# A minibinder against Hydra nicolin-1, substitution by substitution

The target, from nicolin-1 isoform X3 of Hydra vulgaris: MEEIEYTEYPIKLIGLNDEAIPGCGVIDISFKNVSGTKVAKLSFQNNYTSFITIKGKSVTGNFKTLLKNFRLMKFCHYADDSQNFFSIKSEDLCCNEPLIGLKFILRQPSSQWKCFNIKDIKIYRSTSKINKELEIIEKKINPCNKV

The starting design, a 71-residue minibinder: GFAAIDGMSRSGLLLLLEFINEEFLDSLDDDEDNEEEEIRFRRFYKRAEKAAYAGDGRAFRRAVEEYYRSQ

Predicted starting complex, target first:
């Protein structure tokens, strides 16, 4: 699998400005390949987010829900399971079309946590047959292994 | 009626609040801008959570009743 290159925009919090602790945050991701890429897998580490919804942006610019209200914490009021690692494969995503971006909708209803987010987002595509052939040729020309 | 809430423990109130949150999430329209609903729910949740940690079932019930009345 190969990592998809992307730009991650800072989290946008939904809520009252200076007077409230937000309970919902949105992370927008734009893939560098504007022609579209099929997502094979994504991974991240949680940091006190209770539920996540993931939307995919199609090549036409429309968003489609890939994963809805997926639970990341057993109980949002307890710190147990607050920082687990997650890996989600394309089999568990409700979309198999090429995408130009993702939208992560993070929810934490409890106000007792100072902040919530996800970290180390990695997004993967399947390795193409042509790319595998080029890697084989490159290893023959510039070997990194013992000869 | 919500009268059974008045006697619930702190842990019971927190579990009920988790259930209410899940019902709220299920009610959201994926294709709509839900910002106003999110803000209204967030104000309610903060109030109800404070009541739950205080073990104050009556304050919790009042928060729930006022939230659903504003619907």
């Amino acid at each position: 699998m190969e990592e998809i290159e992307y730009t991650e925009y800072p989290i946008k919090l939904i809520g009252l400005n200076d007077e409230a602790i937000p309970g919902c945050g949105v992370i927008d991701i734009s893939f560098k390949n504007v022609s579209g890429t099929k997502v094979a897998k994504l991974s991240f580490q949680n940091n006190y987010t209770s539920f996540i919804t993931i939307k995919g942006k199609s090549v036409t610019g429309n968003f489609k829900t890939l994963l809805k209200n997926f639970r990341l914490m057993k109980f949002c009021h307890y710190a147990d399971d607050s920082q687990n690692f997650f890996s989600i494969k394309s089999e568990d995503l409700c979309c198999n079309e090429p995408l130009i971006g993702l939208k992560f909708i993070l929810r934490q209803p409890s106000s007792q946590w100072k902040c919530f987010n996800i970290k180390d987002i990695k997004i993967y595509r399947s390795t193409s047959k042509i790319n595998k052939e080029l890697e084989i040729i490159e290893k023959k020309i510039n070997p990194c292994n013992k000869v | 009626g919500f009268a059974a809430i008045d006697g619930m423990s702190r842990s019971g109130l927190l579990l009920l609040l988790e259930f209410i949150n899940e019902e709220f999430l299920d009610s959201l329209d994926d294709d709509e801008d839900n910002e106003e609903e999110e803000i209204r729910f967030r104000r309610f949740y903060k109030r109800a959570e404070k009541a739950a940690y205080a073990g104050d079932g009556r304050a919790f019930r009042r928060a729930v009743e006022e939230y659903y009345r504003s619907q």

The site combined strands and loops. The binder's second helix lay against target F51, R71, F75 to H77, R107 and P109. Its third helix ran past target G15, I21, G23 and C24 toward H77 and the P109 to Q112 loop, and the binder loop between these helices reached target K55, T65 and K68.

Nothing was tested at the bench, so all structures and effects on binding are model predictions. Each variant was made from, and compared with, the best design so far, called the parent.

## E38D

Binder E38, in helix 3, rested on target C24 and formed a salt bridge with target R107. With E38D, predicted binding favored the variant, which became the parent. Aspartate kept the salt bridge and left C24. Shorter by one methylene, it may have held the same charge in place with less flexibility to lose.

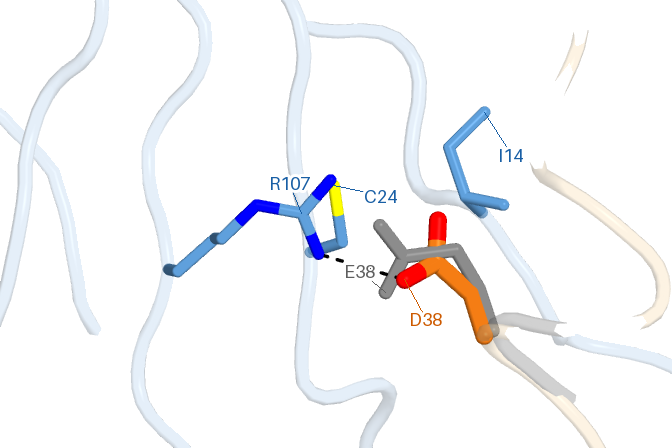
E38D beside target I14, C24 and R107, with the old side chain gray, the new one orange and the target's residues blue. The close-ups each come from a single predicted structure, whose polar contacts are dashed; the discussion ignores those that don't recur across predictions.

## L15R

Binder L15, in helix 2, leaned on target F75. The L15R variant was predicted to bind as well as the parent and was not kept. Arginine still touched F75, probably because its aliphatic stem could stand in for leucine.

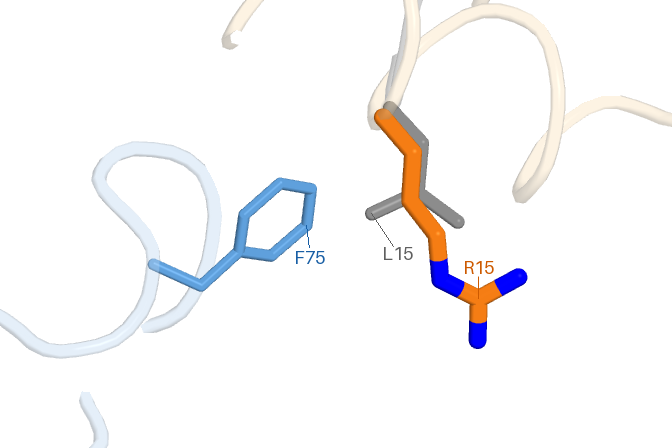
L15R with target F75.

## L17N, E18I and L28E

Binder L17 lay against target H77, and L28 grazed target K68 and R107. Binder E18 paired with target R71, touched F75 and C76, and hydrogen-bonded to the C76 backbone. With L17N, E18I and L28E, the predicted outlook for binding was strongly negative, and no reliable pose emerged. Isoleucine could supply neither of glutamate's polar interactions, a plausible cause, though the three substitutions were not separated.

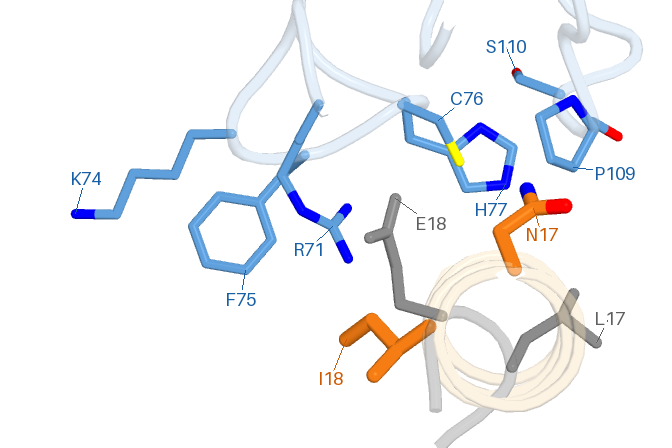
E18I and L17N near target R71, F75, C76 and H77.

## N21D

Binder N21, in helix 2, sat against target P109. Modelled binding of N21D was far weaker than the parent's, and the complex could not be placed with confidence. Aspartate has nearly the shape of asparagine, so the likely costs were a charge in a sheltered spot and the loss of the amide's hydrogen-bond donor.

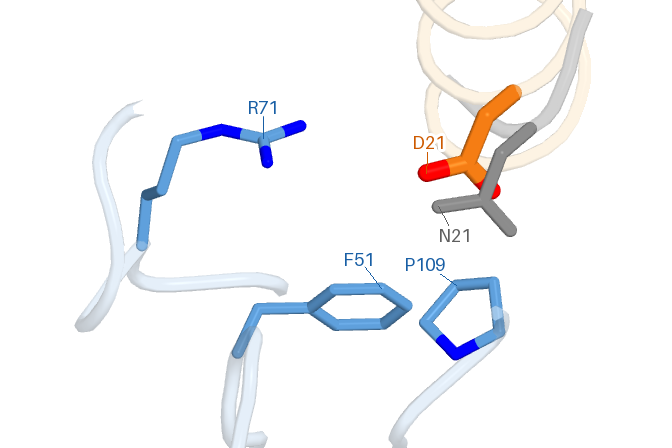
N21D with target F51, R71 and P109.

## E49I

Binder E49, in helix 3, touched target H77 and S110 and hydrogen-bonded to S110 and S111, including the S111 backbone. The E49I variant was computed to bind far worse than the parent, with no dependable pose. A carboxylate can accept bonds from serine hydroxyls and backbone amides, whereas isoleucine presumably left these groups without a partner.

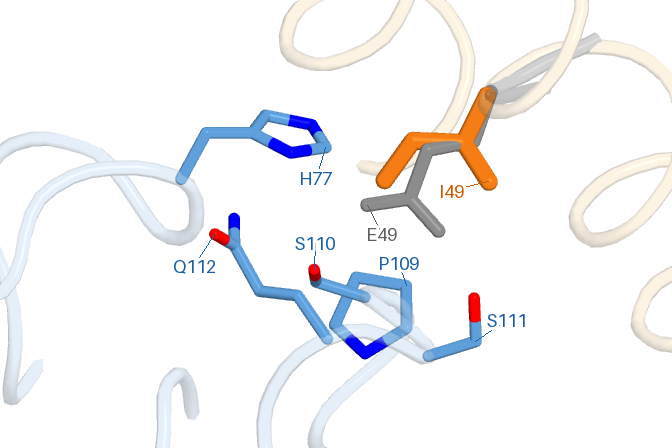
E49I, laid onto the parent's pose, beside target H77 and P109 to Q112.

## L14D, K46A and Y53H

Binder L14 lay on target H77, K46 brushed target S111, and Y53 hydrogen-bonded to target Q112. Against L14D, K46A and Y53H together, the predicted advantage went to the parent.

Binder D14 bonded to target Y78 instead of covering H77, A46 still brushed S111, and H53 only skimmed Q112. Binder L15 also lost target F75, and E18 no longer rested on target C76. The new hydrogen bond may have been a poor trade for this packing, but no one substitution could be blamed.

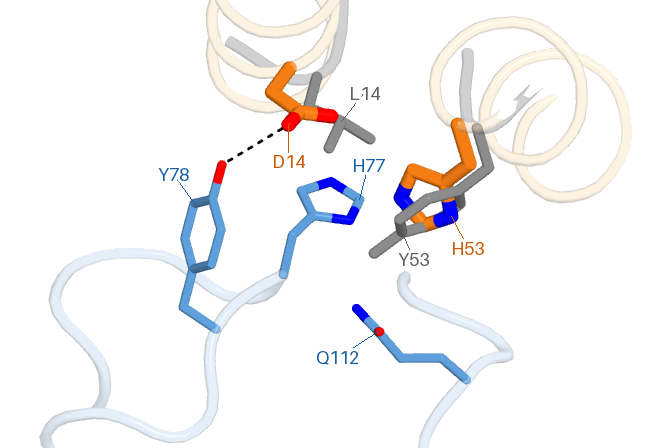
L14D and Y53H with target H77, Y78 and Q112.

## N21L, L25A and E49G

Binder N21 met target P109, and E49 bonded to target S110 and S111. Binder L25 nestled among target F51, N69 and R107, its backbone bonded to N69. The N21L, L25A and E49G variant was predicted to be a far worse binder than the parent, and its placement was uncertain. Glycine removed the serines' partner and tends to loosen helices, while alanine could fill little of leucine's space. Any of the three changes may have contributed.

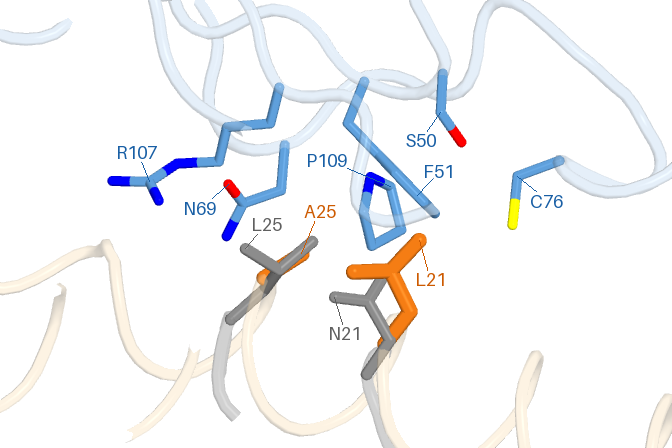
L25A and N21L, laid onto the parent's pose, near target F51, N69, R107 and P109.

## L17R, E22R and D30S

Binder L17 touched target H77, while E22 touched target F51 and paired with R71. Binder D30 formed a salt bridge with target K68, a hydrogen bond with T65 and a backbone bond with K55. For L17R, E22R and D30S, the modelled binding outlook was sharply unfavorable, and no credible pose was found. Removing two acids and adding two arginines probably suited this basic surface poorly, though the individual effects remained unknown.

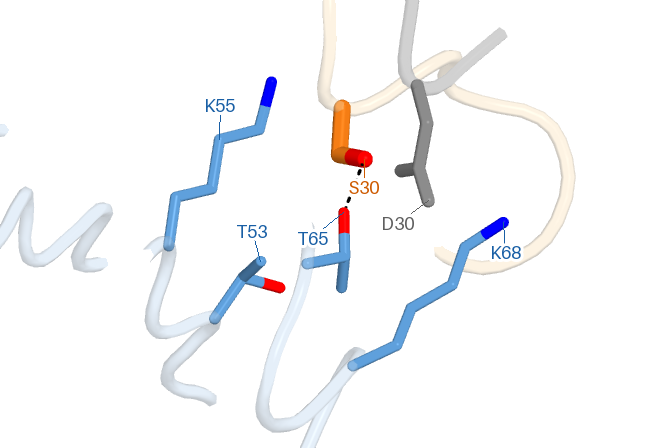
D30S with target T53, K55, T65 and K68.

## E18M, D38Y and E49T

Binder E18 engaged target R71 and the C76 backbone, D38 paired with target R107, and E49 bonded to target S110 and S111. Predicted binding with E18M, D38Y and E49T was much weaker than the parent's, and the pose was unresolved. Carboxylates disappeared from three separate parts of the interface, which probably mattered collectively.

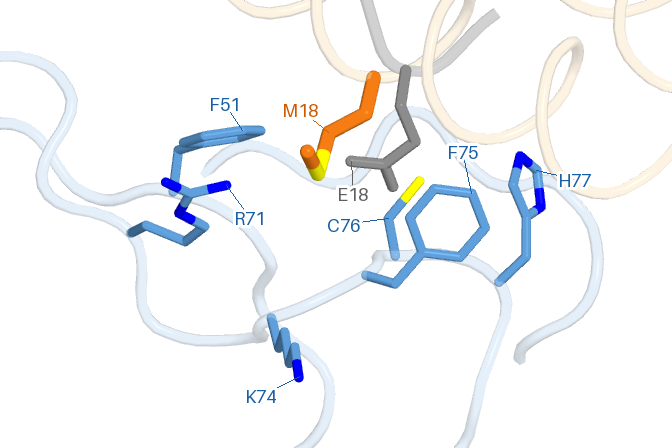
E18M near target R71, F75, C76 and H77.

## L15I

Binder L15 rested on target F75. The L15I variant was judged equivalent to the parent in predicted binding and was set aside. Isoleucine kept the contact, as arginine had, suggesting that F75 accepted nonpolar carbon in several shapes.

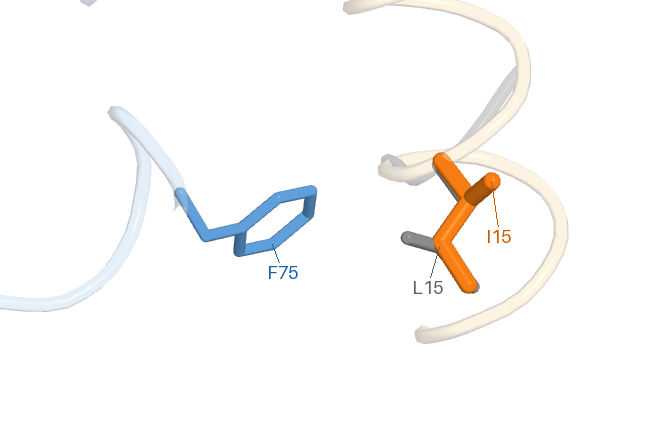
L15I with target F75.

## D26Q

Binder D26, in helix 2, made only glancing contact with target N69. Comparing D26Q with the parent gave a predicted tie, and the parent stayed. Glutamine was just as peripheral, so this particular negative charge appeared dispensable.

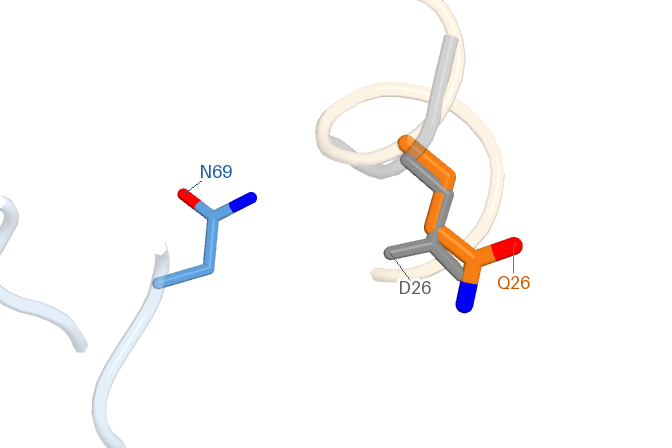
D26Q with target N69.

## F19E, D30E and R42Y

Binder F19 had no persistent target contact, and D30 engaged target K55, T65 and K68. Binder R42 hydrogen-bonded to the backbone of target I21 and P109 and touched G23 and S111. The F19E, D30E and R42Y variant was predicted to be a better binder and became the parent.

Binder E19 also stayed clear of the target. E30 kept the K55 backbone bond and the K68 salt bridge, and now rested on T65 without a hydrogen bond. Y42 lay on target G23 and P109 and bonded to the G23 backbone and R107. A flat ring suits a glycine and proline surface, and removing arginine may have eased repulsion near R107. No variant isolated Y42, however, so the gain belonged to the set.

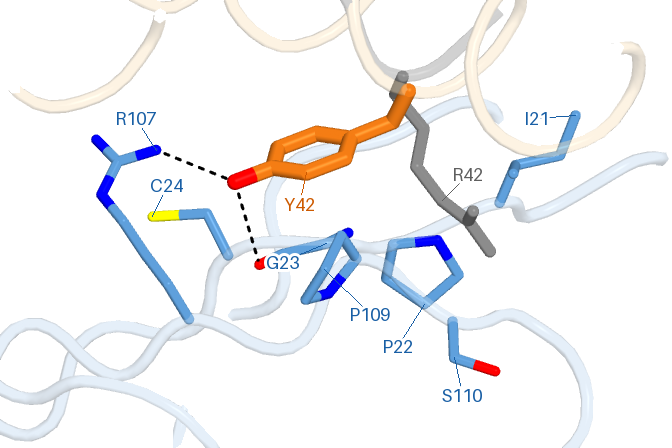
R42Y near target I21, G23, R107 and P109.

## E18W, E22K and L25H

In the new parent, binder E18 touched target F75, C76 and H77 and bonded to the C76 backbone. Binder E22 touched target F51 and paired with R71, and L25 lay among target F51, N69 and R107. With E18W, E22K and L25H, the computed outlook for binding was decidedly poor.

Binder W18 touched R71, F75 and C76 but lacked the backbone bond, and K22 lay against R71 with no salt bridge. H25 kept F51, R107 and the backbone bond but no longer rested on N69. The lost polar interactions offered a likely, though not isolated, explanation.

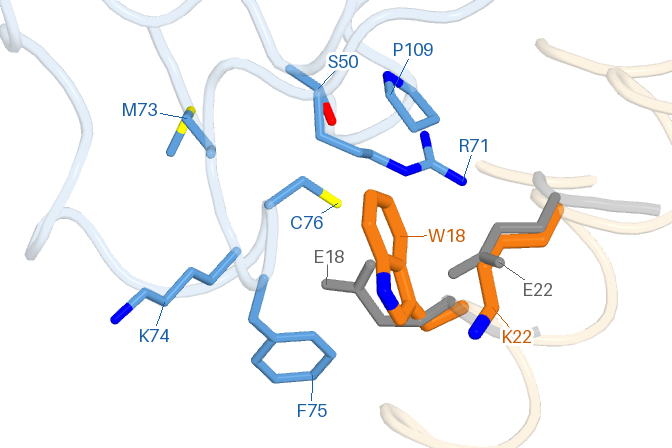
E18W and E22K near target R71, F75 and C76.

## E18K, E35S and Y42H

Binder E18 bonded to the target C76 backbone, E35 touched target I14, and Y42 bonded to target G23 and R107. Modelled binding with E18K, E35S and Y42H was far weaker than the parent's.

Binder K18 brought a like charge close to target R71, and S35 only grazed I14. H42 lay along target I21 to G23 and P109, bonding to the I21 backbone in place of tyrosine's partners. Binder Y45 gained contact with target S110, while E49 lost a bond to S111. Repulsion from R71 was plausibly one of several costs.

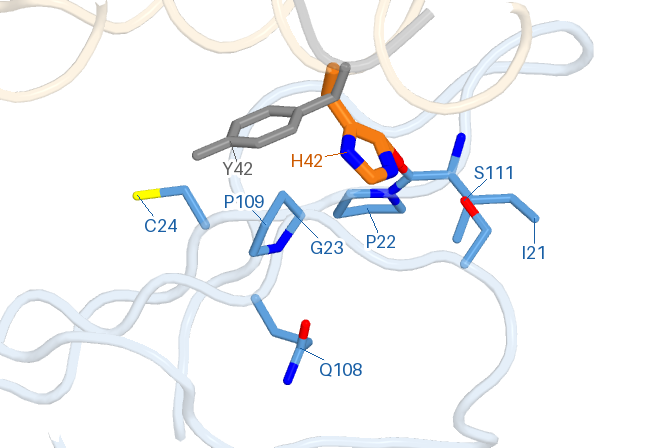
Y42H near target I21, P22, G23 and P109.

## Y53F

Binder Y53, in helix 3, hydrogen-bonded to target Q112. The Y53F variant was rated level with the parent in predicted binding and was not adopted. Phenylalanine simply rested on Q112, which suggested that the hydroxyl's bond added little.

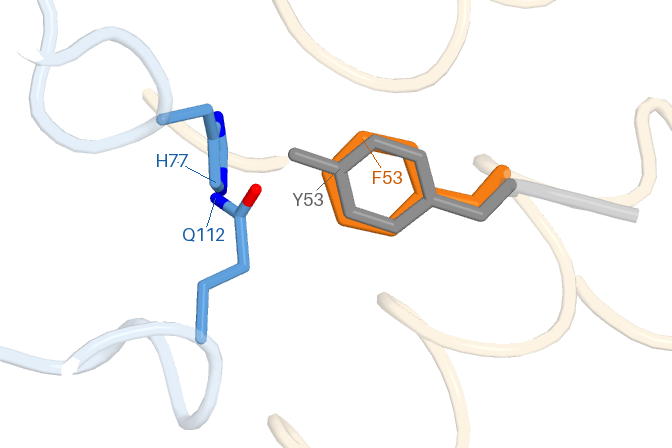
Y53F with target H77 and Q112.

## N21A, F24M and E49R

Binder N21 touched target P109, F24 skimmed target R107, and E49 bonded to target S110 and S111. Against N21A, F24M and E49R, prediction favored the parent by a wide margin, and the variant had no trustworthy pose. Arginine cannot accept hydrogen bonds as glutamate does, which fitted the E49I result, although the other two changes may have added to the loss.

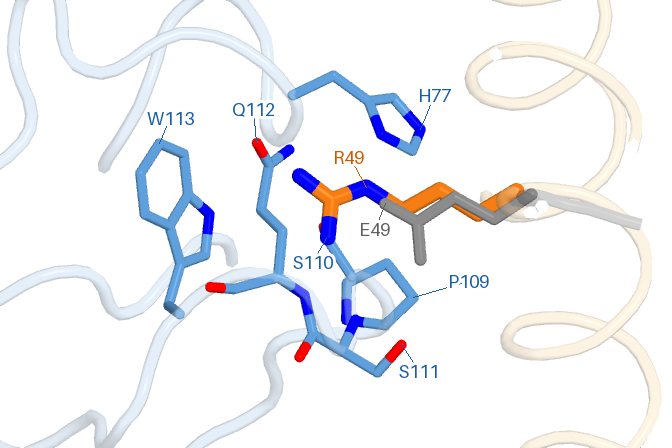
E49R, laid onto the parent's pose, beside target H77 and P109 to W113.

## L15V, D38I and Y45M

Binder L15 touched target F75, and D38 paired with target R107. Binder Y45 lay against target H77 and P109 and hydrogen-bonded to H77. The L15V, D38I and Y45M variant was expected to bind far worse than the parent.

Binder V15 kept F75, but I38 only brushed target I14, and M45 scarcely reached P109. Binder Y42 lost its bonds to G23 and R107, and E18 lost its packing against C76. New contacts of binder L14, Y42 and K46, with target F75, P22 and L16 respectively, did not compensate. Since position 15 had been tolerant, D38I and Y45M were the likelier causes.

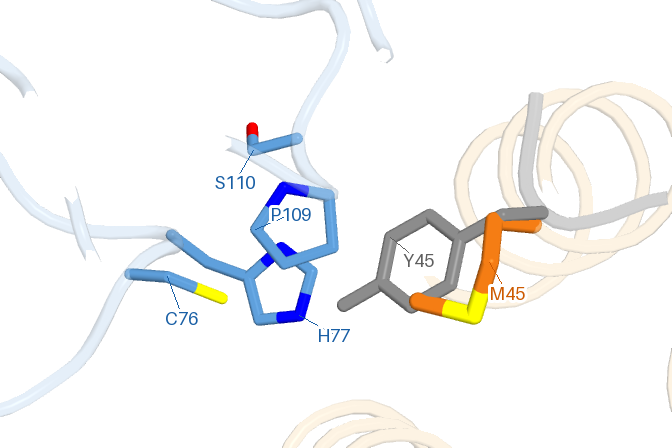
Y45M with target C76, H77, P109 and S110.

## Y53N

Binder Y53 again began with its bond to target Q112. For Y53N, the predicted effect on binding was neutral, and the parent was retained. Asparagine made no lasting target contact, so the ring seemed as dispensable as the hydroxyl.

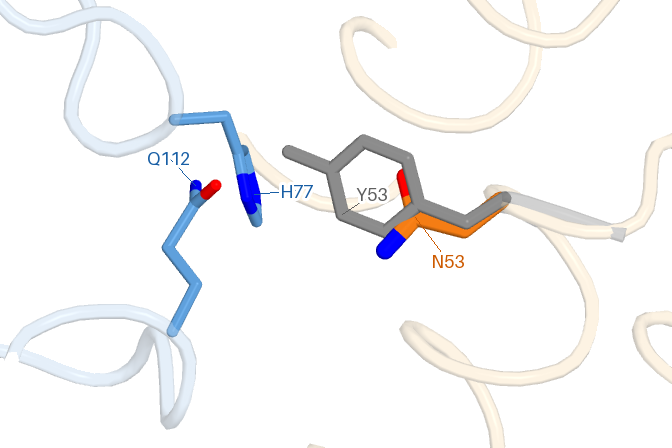
Y53N with target H77 and Q112.

## K46Q

Binder K46, in helix 3, touched target I21 and S111. Computed binding of K46Q was equivalent to the parent's, and it was not carried forward. Glutamine kept only S111, implying that neither the positive charge nor the I21 contact counted for much.

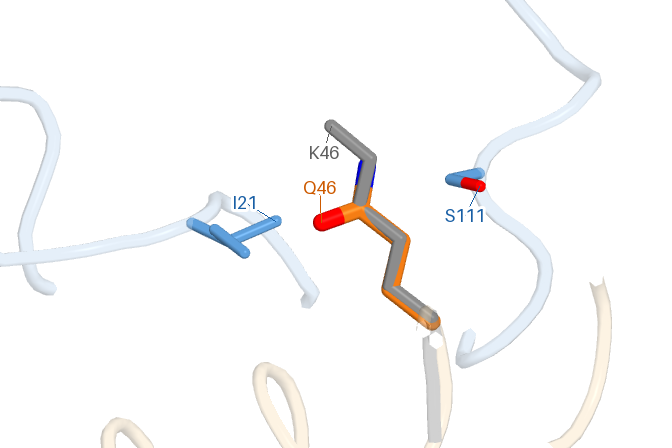
K46Q with target I21 and S111.

## The resulting design

The best design carried F19E, D30E, E38D and R42Y. It was predicted to bind far better than the starting design, with a confidently modelled interface.

Its sequence: GFAAIDGMSRSGLLLLLEEINEEFLDSLDEDEDNEEEDIRFYRFYKRAEKAAYAGDGRAFRRAVEEYYRSQ

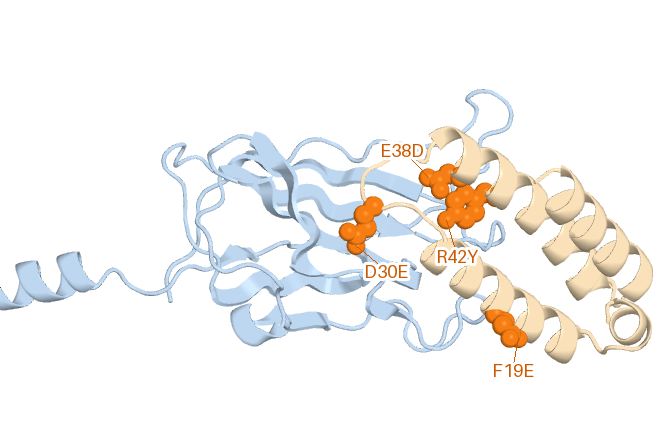
The whole final complex, with the target pale blue, the binder pale orange and the side chains that differ from the start as orange spheres.

## What the target asks of a binder

The predictions favored acidic side chains facing the target's basic residues and hydrogen-bond donors. Single substitutions gave the clearest evidence: glutamate at binder position 49 for target S110 and S111, aspartate over glutamate at 38 for target R107, and neutral asparagine over aspartate at 21 beside target P109.

Combined substitutions suggested, less directly, glutamate at binder position 18 for the target C76 backbone, glutamate at 22 for target R71, and an acid at 30 for target K68. They also favored leucines at 14 and 17 over target H77 and at 25 against target F51, with tyrosines at 42 and 45 that both covered target P109 and made hydrogen bonds.

Binder positions 15, 26, 46 and 53 tolerated the single substitutions tried, without predicted gain. The models argued against positive charge near target R71, negative charge at binder position 21, and trading the interface's bonded carboxylates for nonpolar side chains.